# Tuning a minibinder against a DUF2789 protein, swap by swap

The target was a small DUF2789 domain-containing protein from Pseudomonadota. Its binding site combined a leucine-bearing patch, a neighboring loop and an acidic edge.

Target sequence: MEHSYHRFSELFAQLGLPSDADAIRDFVMQHSPLPQDVRLEDAPFWTPAQATLLREALVEDADWAEVADQLNAALRSPSTAPA

Starting minibinder, 94 residues: SEFRRALREAFAVLRELAAGPGSFRSEEAYEEVRQQAVLAERLLERYLRRGDERLGRDMLDVAERIYERHRGDMEPRHAEALRRRVEEARRALQ

This is the structural model for those sequences.
Amino acid sequence: MEHSYHRFSELFAQLGLPSDADAIRDFVMQHSPLPQDVRLEDAPFWTPAQATLLREALVEDADWAEVADQLNAALRSPSTAPA
Amino acid sequence: SEFRRALREAFAVLRELAAGPGSFRSEEAYEEVRQQAVLAERLLERYLRRGDERLGRDMLDVAERIYERHRGDMEPRHAEALRRRVEEARRALQ
């Protein structure tokens, strides 16, 4: 079972985003790559409420911190080869 | 506390703004605010349960940023109501 997809689906739902597998993939593709010097919670594509919720997840919930790290890695995917 | 009440009231204005598109000039602005209002309810529930001052300040920033981003698209009376509630909450932090 893909543990990461289940956890991504829950995170995206909490952020008010479409949370099916195709929507998550599209989101990652649309916003990848995230610059190395930009923290995930500081990315410009979040609404203020989304950024706030993400910060809370990173601080208060170790399970969500792990999922957020996985999303962070996906946004910096190896598929984003140097130009 | 005064801050908790003022913050709750600011978020109630967001809920009213999100009740229908009539408060906005564009449907796009309405949808952006509506989406954030859903998240705002979740943040408010967390805040009322935990009482975390940092979360409260972040939530106030959310309301203020929504105002700043969408005030030009909001019906003026709703925009002013949101601004006033945000100011009340900020003042209560003093």
């Amino acid at each position: 079972m893909e543990h990461s997809y289940h956890r991504f689906s829950e995170l995206f739902a909490q952020l008010g985003l479409p949370s099916d597998a195709d929507a998550i993939r599209d989101f990652v593709m649309q916003h990848s790559p995230l610059p190395q010097d930009v923290r995930l919670e500081d990315a410009p594509f979040w609404t203020p409420a989304q950024a706030t919720l993400l910060r809370e997840a990173l601080v208060e919930d170790a399970d969500w911190a792990e999922v957020a790290d996985q999303l962070n890695a996906a946004l910096r995917s190896p598929s984003t080869a140097p130009a | 506390s005064e801050f908790r009440r003022a913050l709750r009231e600011a978020f109630a204005v967001l809920r009213e703004l999100a009740a229908g598109p009539g408060s906005f000039r564009s449907e796009e602005a309405y949808e952006e605010v509506r989406q954030q209002a859903v998240l705002a309810e979740r943040l408010l529930e967390r805040y009322l349960r935990r009482g975390d001052e940092r979360l409260g300040r972040d939530m106030l920033d959310v309301a203020e940023r929504i105002y700043e981003r969408h005030r030009g698209d909001m019906e003026p009376r709703h925009a002013e109501a949101l601004r006033r509630r945000v100011e009340e909450a900020r003042r209560a932090l003093q």

The binder initially met the target through its second and third helices, with the target's L15, A49 and L53 on the nonpolar patch and E56 and E60 along the acidic edge. Each round made swaps in the best design so far, called the parent. All structures and binding effects here were computed from predictions of the interface, not measured.

## Round 1: Q35F, L55Q and D58S

The binder's Q35, in helix 2, grazed target L15, G16, T47 and Q50. In helix 3, L55 rested against target E56, and D58 held its negative charge near that same glutamate.

Predicted binding was sharply reduced, and the starting design remained the parent. The variant had no reliable placement on the target. Losing the nonpolar surface of L55 may have hurt, but the three swaps could not be separated.

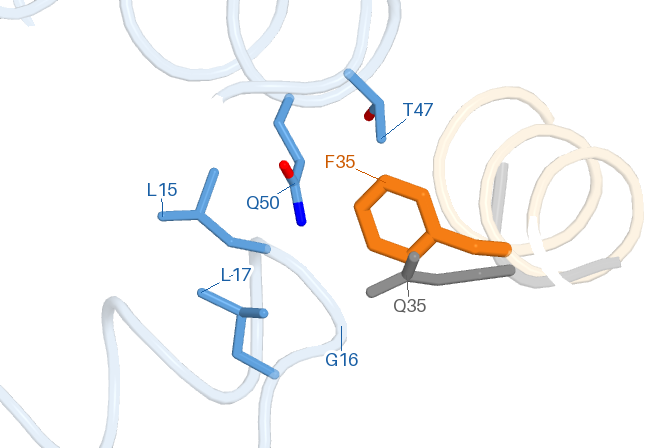
Q35F overlaid on the parent's pose, with the old side chain gray, the new one orange and target L15, G16, L17, T47 and Q50 blue. Only one of the repeated predictions is pictured each time, with dashes for its possible hydrogen bonds; the description keeps to bonds found in a majority of the models.

## Round 2: A6E, R50K and D52R

In the binder, A6 of helix 1 had no consistent target contact, R50 of helix 2 formed a salt bridge with target E60, and loop residue D52 lay near target E56.

The modelled interaction got stronger, and all three swaps were carried forward. K50 only brushed target E60, but R52 formed salt bridges with target E56 and E60. Replacing repulsion with attraction probably explained the gain, although D52R was not tested alone and binder R54 now sat near the like-charged target R55.

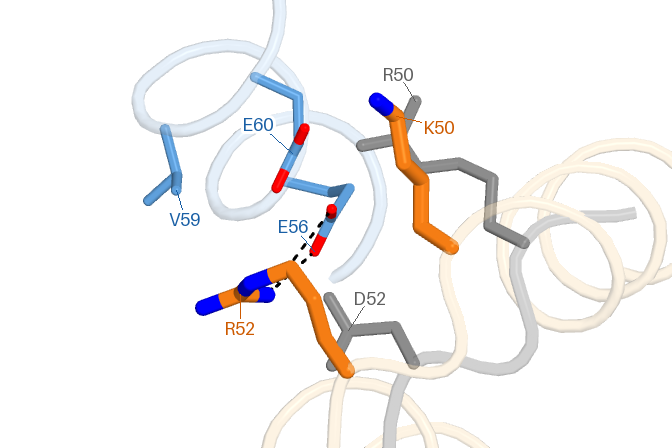
D52R and R50K beside target E56, V59 and E60.

## Round 3: R46H

The binder's R46, in helix 2, lay against target L53. With histidine there, the design ranked worse and was dropped. No dependable pose emerged. Arginine can cover a leucine with its long stem while offering charge to nearby acids, which a shorter, mostly neutral histidine probably could not match.

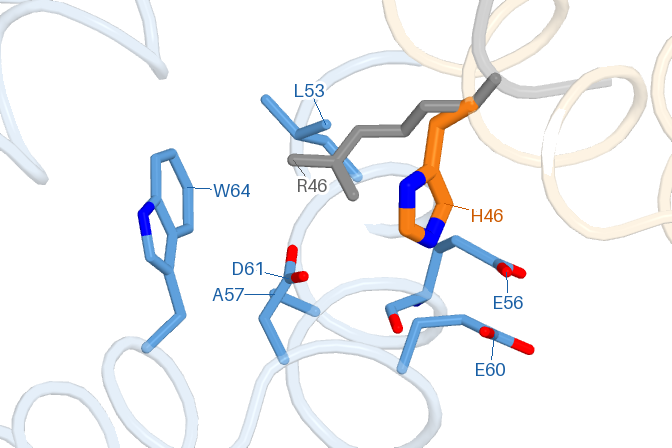
R46H overlaid on the parent's pose, near target L53, E56, E60 and D61.

## Round 4: L48M

The binder's L48 also belonged to helix 2 but made no lasting contact with the target. Predicted binding was essentially unchanged, so the parent stayed. Methionine found no partner either, consistent with a mild swap outside the interface.

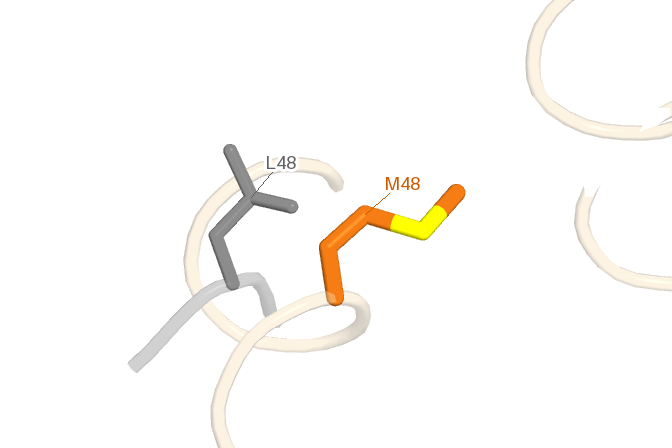
L48M, with no target residue close enough to show.

## Round 5: Q35R and R65E

In this parent, Q35 had no regular target contact, while R65 in helix 3 leaned on target P48.

The pair improved predicted binding and gave a new parent. E65 still touched target P48, and R35 had no steady partner, so the contacts did not explain the gain.

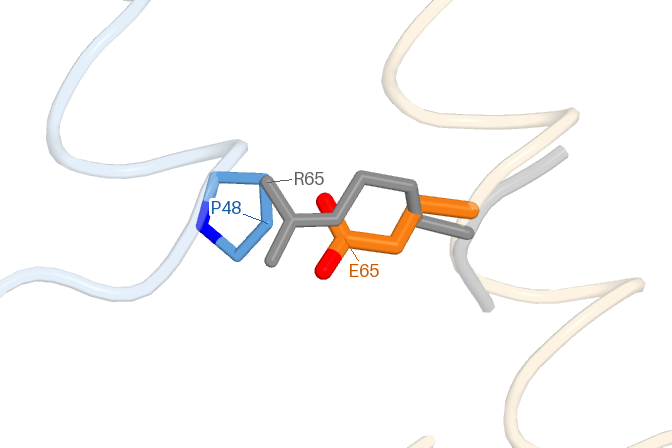
R65E next to target P48.

## Round 6: L39H

The binder's L39, in helix 2, nestled among target L15, A49, Q50 and L53. The histidine variant was expected to be a much weaker binder, and leucine was kept. The complex could no longer be modelled with confidence, probably because a polar ring suited this largely nonpolar patch poorly.

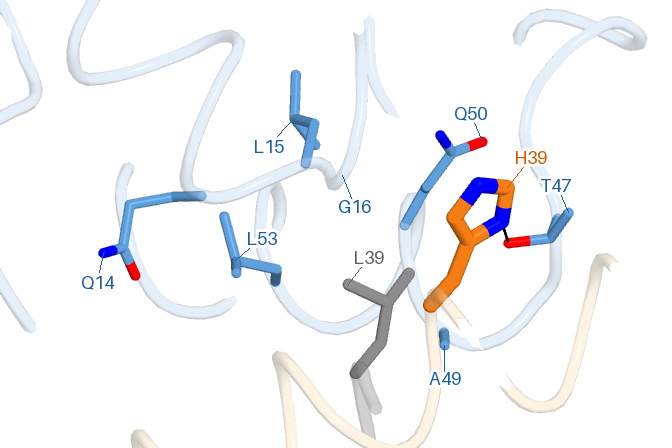
L39H among target L15, A49, Q50 and L53.

## Round 7: L43W, R46N and E65W

On binder helix 2, L43 pressed against target A49, T52 and L53, while R46 skimmed target Q14, L53 and E56. The binder's E65 touched target P48.

This combination ranked far worse and was discarded. It yielded no convincing pose. Tryptophan may have been too bulky at position 43, though either of the other swaps could have contributed.

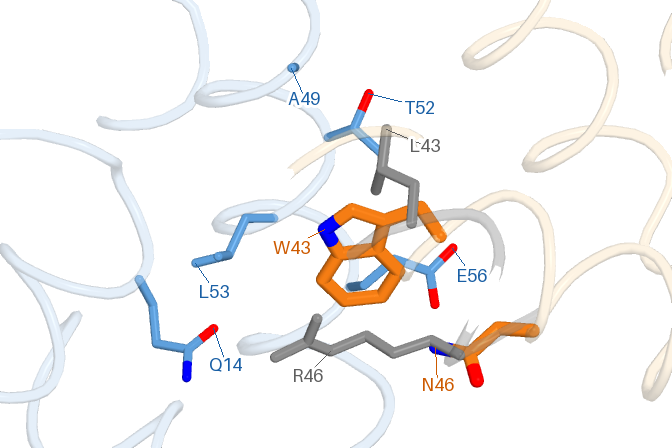
L43W and R46N near target Q14, A49, T52, L53 and E56.

## Round 8: L43F, R52N and R54G

The binder's L43 covered target A49, T52 and L53. Its R52 paired with target E56 and touched V59 and E60, while its R54, in helix 3, sat near target R55.

The modelled interaction got much weaker, leaving the parent in place. The binder's position was uncertain. Plausible causes included crowding by the aromatic ring, a lost salt bridge and a helix loosened by glycine.

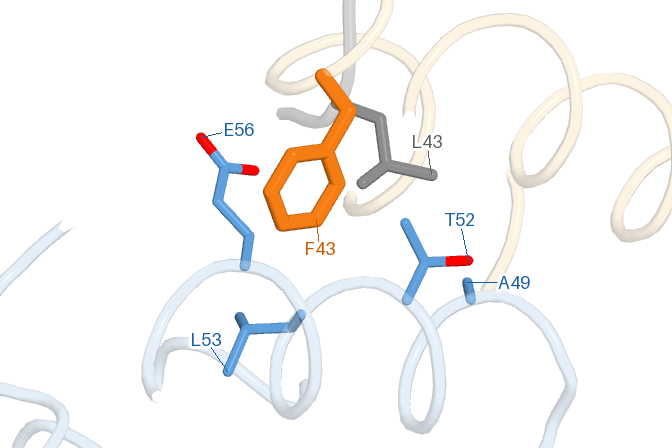
L43F facing target A49, T52, L53 and E56.

## Round 9: R42E, R46E and R54P

The binder's R42, in helix 2, hydrogen-bonded to the backbone of target A13 and Q14. Its R46 lightly touched target Q14, L53 and E56, and its R54 neighbored target R55.

These swaps were expected to hurt badly, and none was kept. No trustworthy pose remained. Glutamate cannot donate arginine's hydrogen bonds and might have been repelled by the acidic edge, while proline could have distorted helix 3.

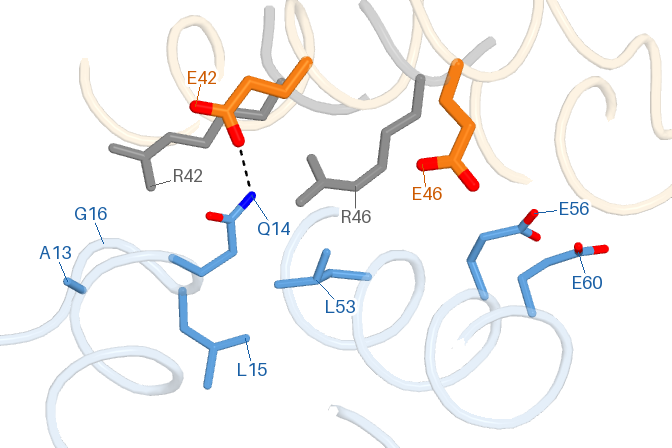
R42E and R46E near target A13, Q14, L53, E56 and E60.

## Round 10: H78E

The binder's H78 sat in helix 4 without a persistent target contact. The variant ranked about level with the parent and was not adopted. Glutamate did not engage the target either, suggesting that added negative charge mattered little here.

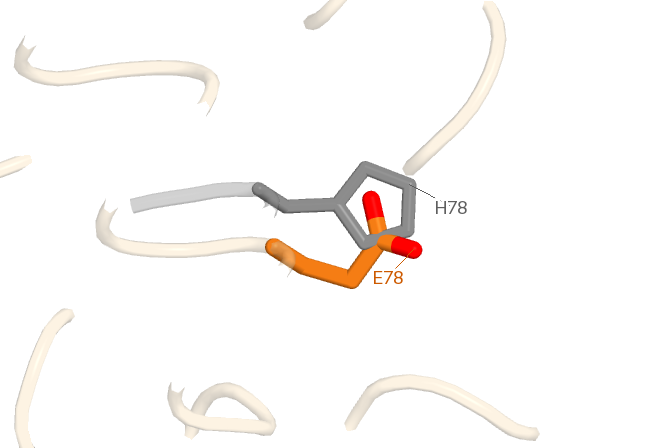
H78E, with no target residue within drawing range.

## Round 11: R52E, V62I and Q94R

The binder's R52 formed a salt bridge with target E56, and its V62, in helix 3, rested on target P48 and A49. Its last residue, Q94, had no stable contact.

Predicted binding was reduced, so the parent stood. E52 now faced the like charge of target E56. I62 additionally reached target T52, while binder D58 lost its contact there. Repulsion at position 52 was a likely cause, in agreement with round 2, although neither round isolated it.

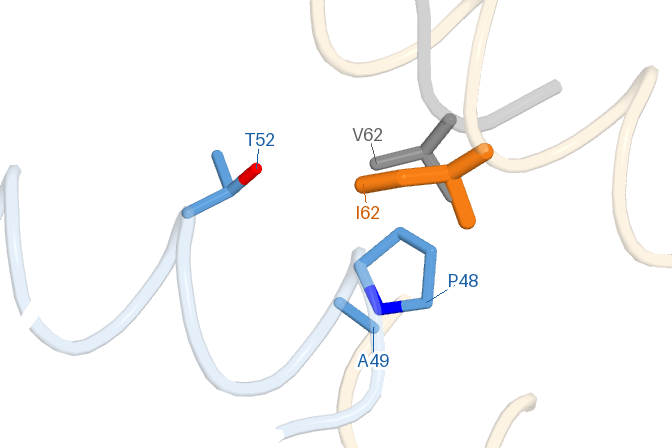
V62I against target P48, A49 and T52.

## Round 12: D58N

The binder's D58 lay against target T52, and this swap removed its charge while keeping its size. The design ranked worse, and aspartate stayed. Asparagine still touched target T52, so the contacts offered no clear reason, though charge or hydrogen-bonding preferences may have mattered.

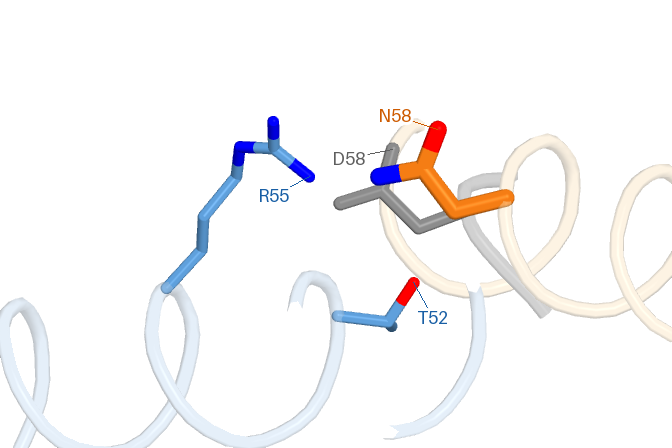
D58N beside target T52 and R55.

## Round 13: F11L

The binder's F11, in helix 1, had no sustained contact with the target. With leucine there, predicted binding was greatly improved, and the variant became the parent.

L11 made no steady contact either, but the pose shifted. Binder R35 settled onto the target loop of G16, L17 and P18. Meanwhile, binder L39 let go of target A49 and Q50, and R42 lost its hydrogen bond to target A13. The smaller side chain may have changed how the binder's helices fitted together, reshaping the interface indirectly.

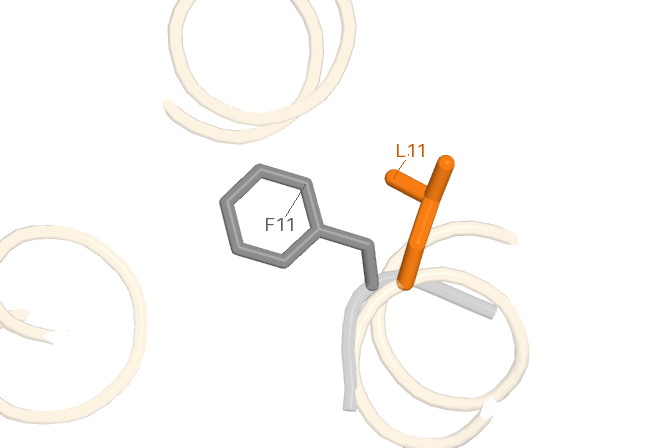
F11L with the old binder overlaid on the new pose and no target residue near enough to draw.

## Round 14: L39Q

In the new parent, L39 sat against target L15 and L53. Glutamine made the modelled interaction far weaker and was rejected. As with histidine, the binder could not be placed reliably. Both single swaps suggested that this position needed a nonpolar side chain to cover the target's leucines.

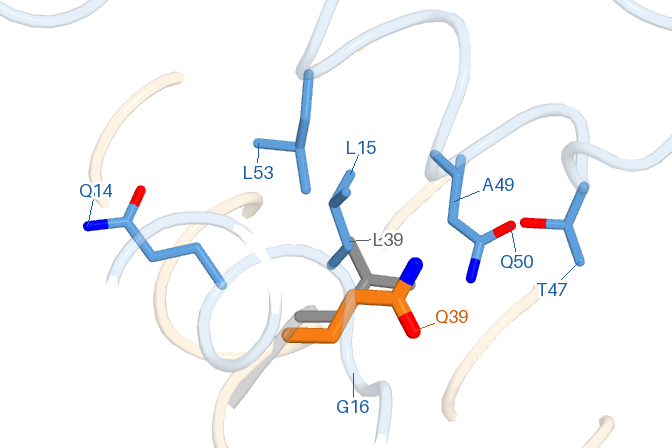
L39Q among target L15, A49, Q50 and L53.

## Round 15: D58I

The binder's D58 now touched target A49 and hydrogen-bonded to target T52. The isoleucine variant ranked far worse and was set aside.

I58 held no steady contact, and the pose moved. Binder R49 lost its salt bridge to target E60, and K50 lost those to target E56 and E60. Isoleucine's side chain cannot hydrogen-bond, so the aspartate may have been anchoring an orientation that let those charges meet.

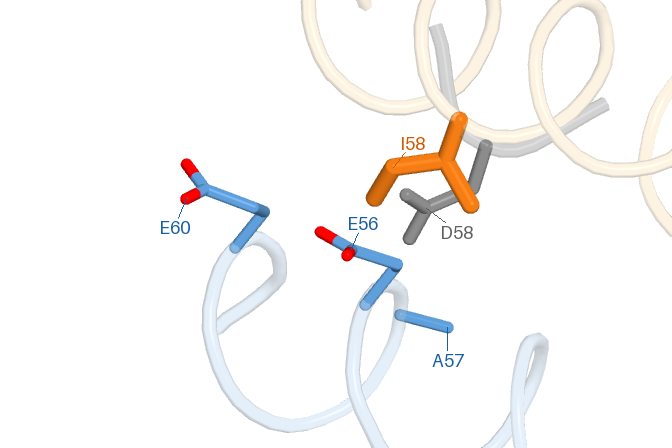
D58I with the old binder overlaid on the new pose, showing target E56, A57 and E60.

## Round 16: L43W and K50N

The binder's L43 rested on target L53, and its K50 formed salt bridges with target E56 and E60.

Predicted binding was heavily reduced, and the parent was retained. No credible pose was found. Asparagine removed a charge facing the acidic edge, and tryptophan may again have crowded the interface. Either could have caused the drop.

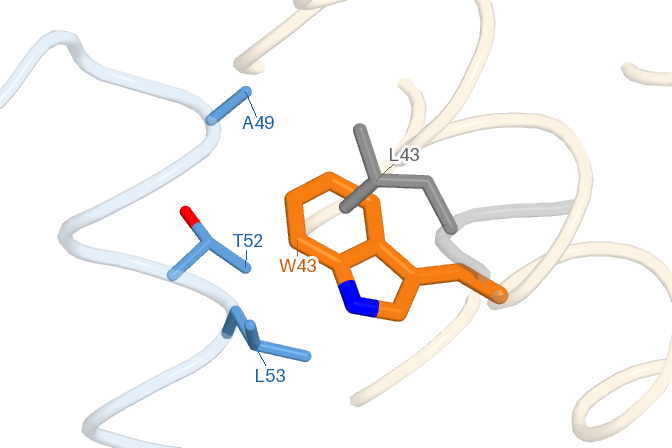
L43W near target A49, T52 and L53.

## The final design

The best design came from round 13 and carried A6E, F11L, Q35R, R50K, D52R and R65E. It was expected to be a much stronger binder than the starting design, and its interface was predicted with confidence.

Final sequence: SEFRRELREALAVLRELAAGPGSFRSEEAYEEVRRQAVLAERLLERYLRKGRERLGRDMLDVAEEIYERHRGDMEPRHAEALRRRVEEARRALQ

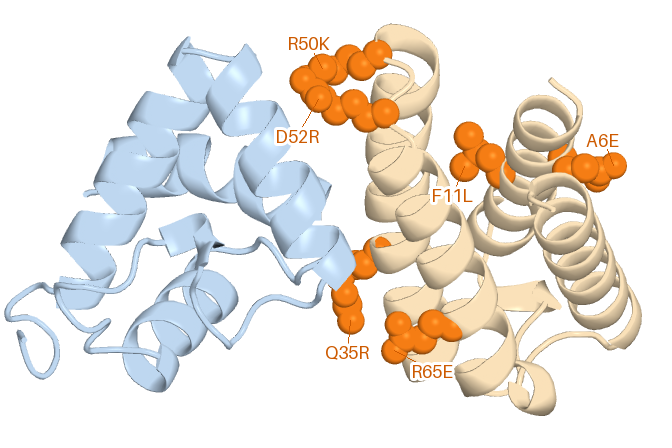
The final complex, with the target pale blue, the binder pale orange and the side chains that differ from the start as orange spheres.

## What this target wants from a binder

The predictions favored a compact nonpolar center on helix 2, with binder L39 covering target L15 and L53, and binder L43 also meeting L53. Polar swaps at 39 were strongly disfavored. So was every design with an aromatic residue at 43, although each carried other swaps too.

Around that center, the models favored long, positively charged side chains. The binder's R46, R49, K50 and R52 formed salt bridges along the target's E56, E60 and D61. Its R42 lay against target Q14 and L53, and its R35 covered the target loop, where binder Q36 hydrogen-bonded to the G16 backbone. Designs that removed positive charge facing the acidic edge ranked worse, though only R46H was tested alone.

On helix 3, binder L55 rested on target T52 and E56, and D58 hydrogen-bonded to target T52. The predictions preferred that aspartate to both asparagine and isoleucine. They also strongly preferred leucine to phenylalanine at binder position 11, a reminder that a residue outside the interface can change how the whole binder sits.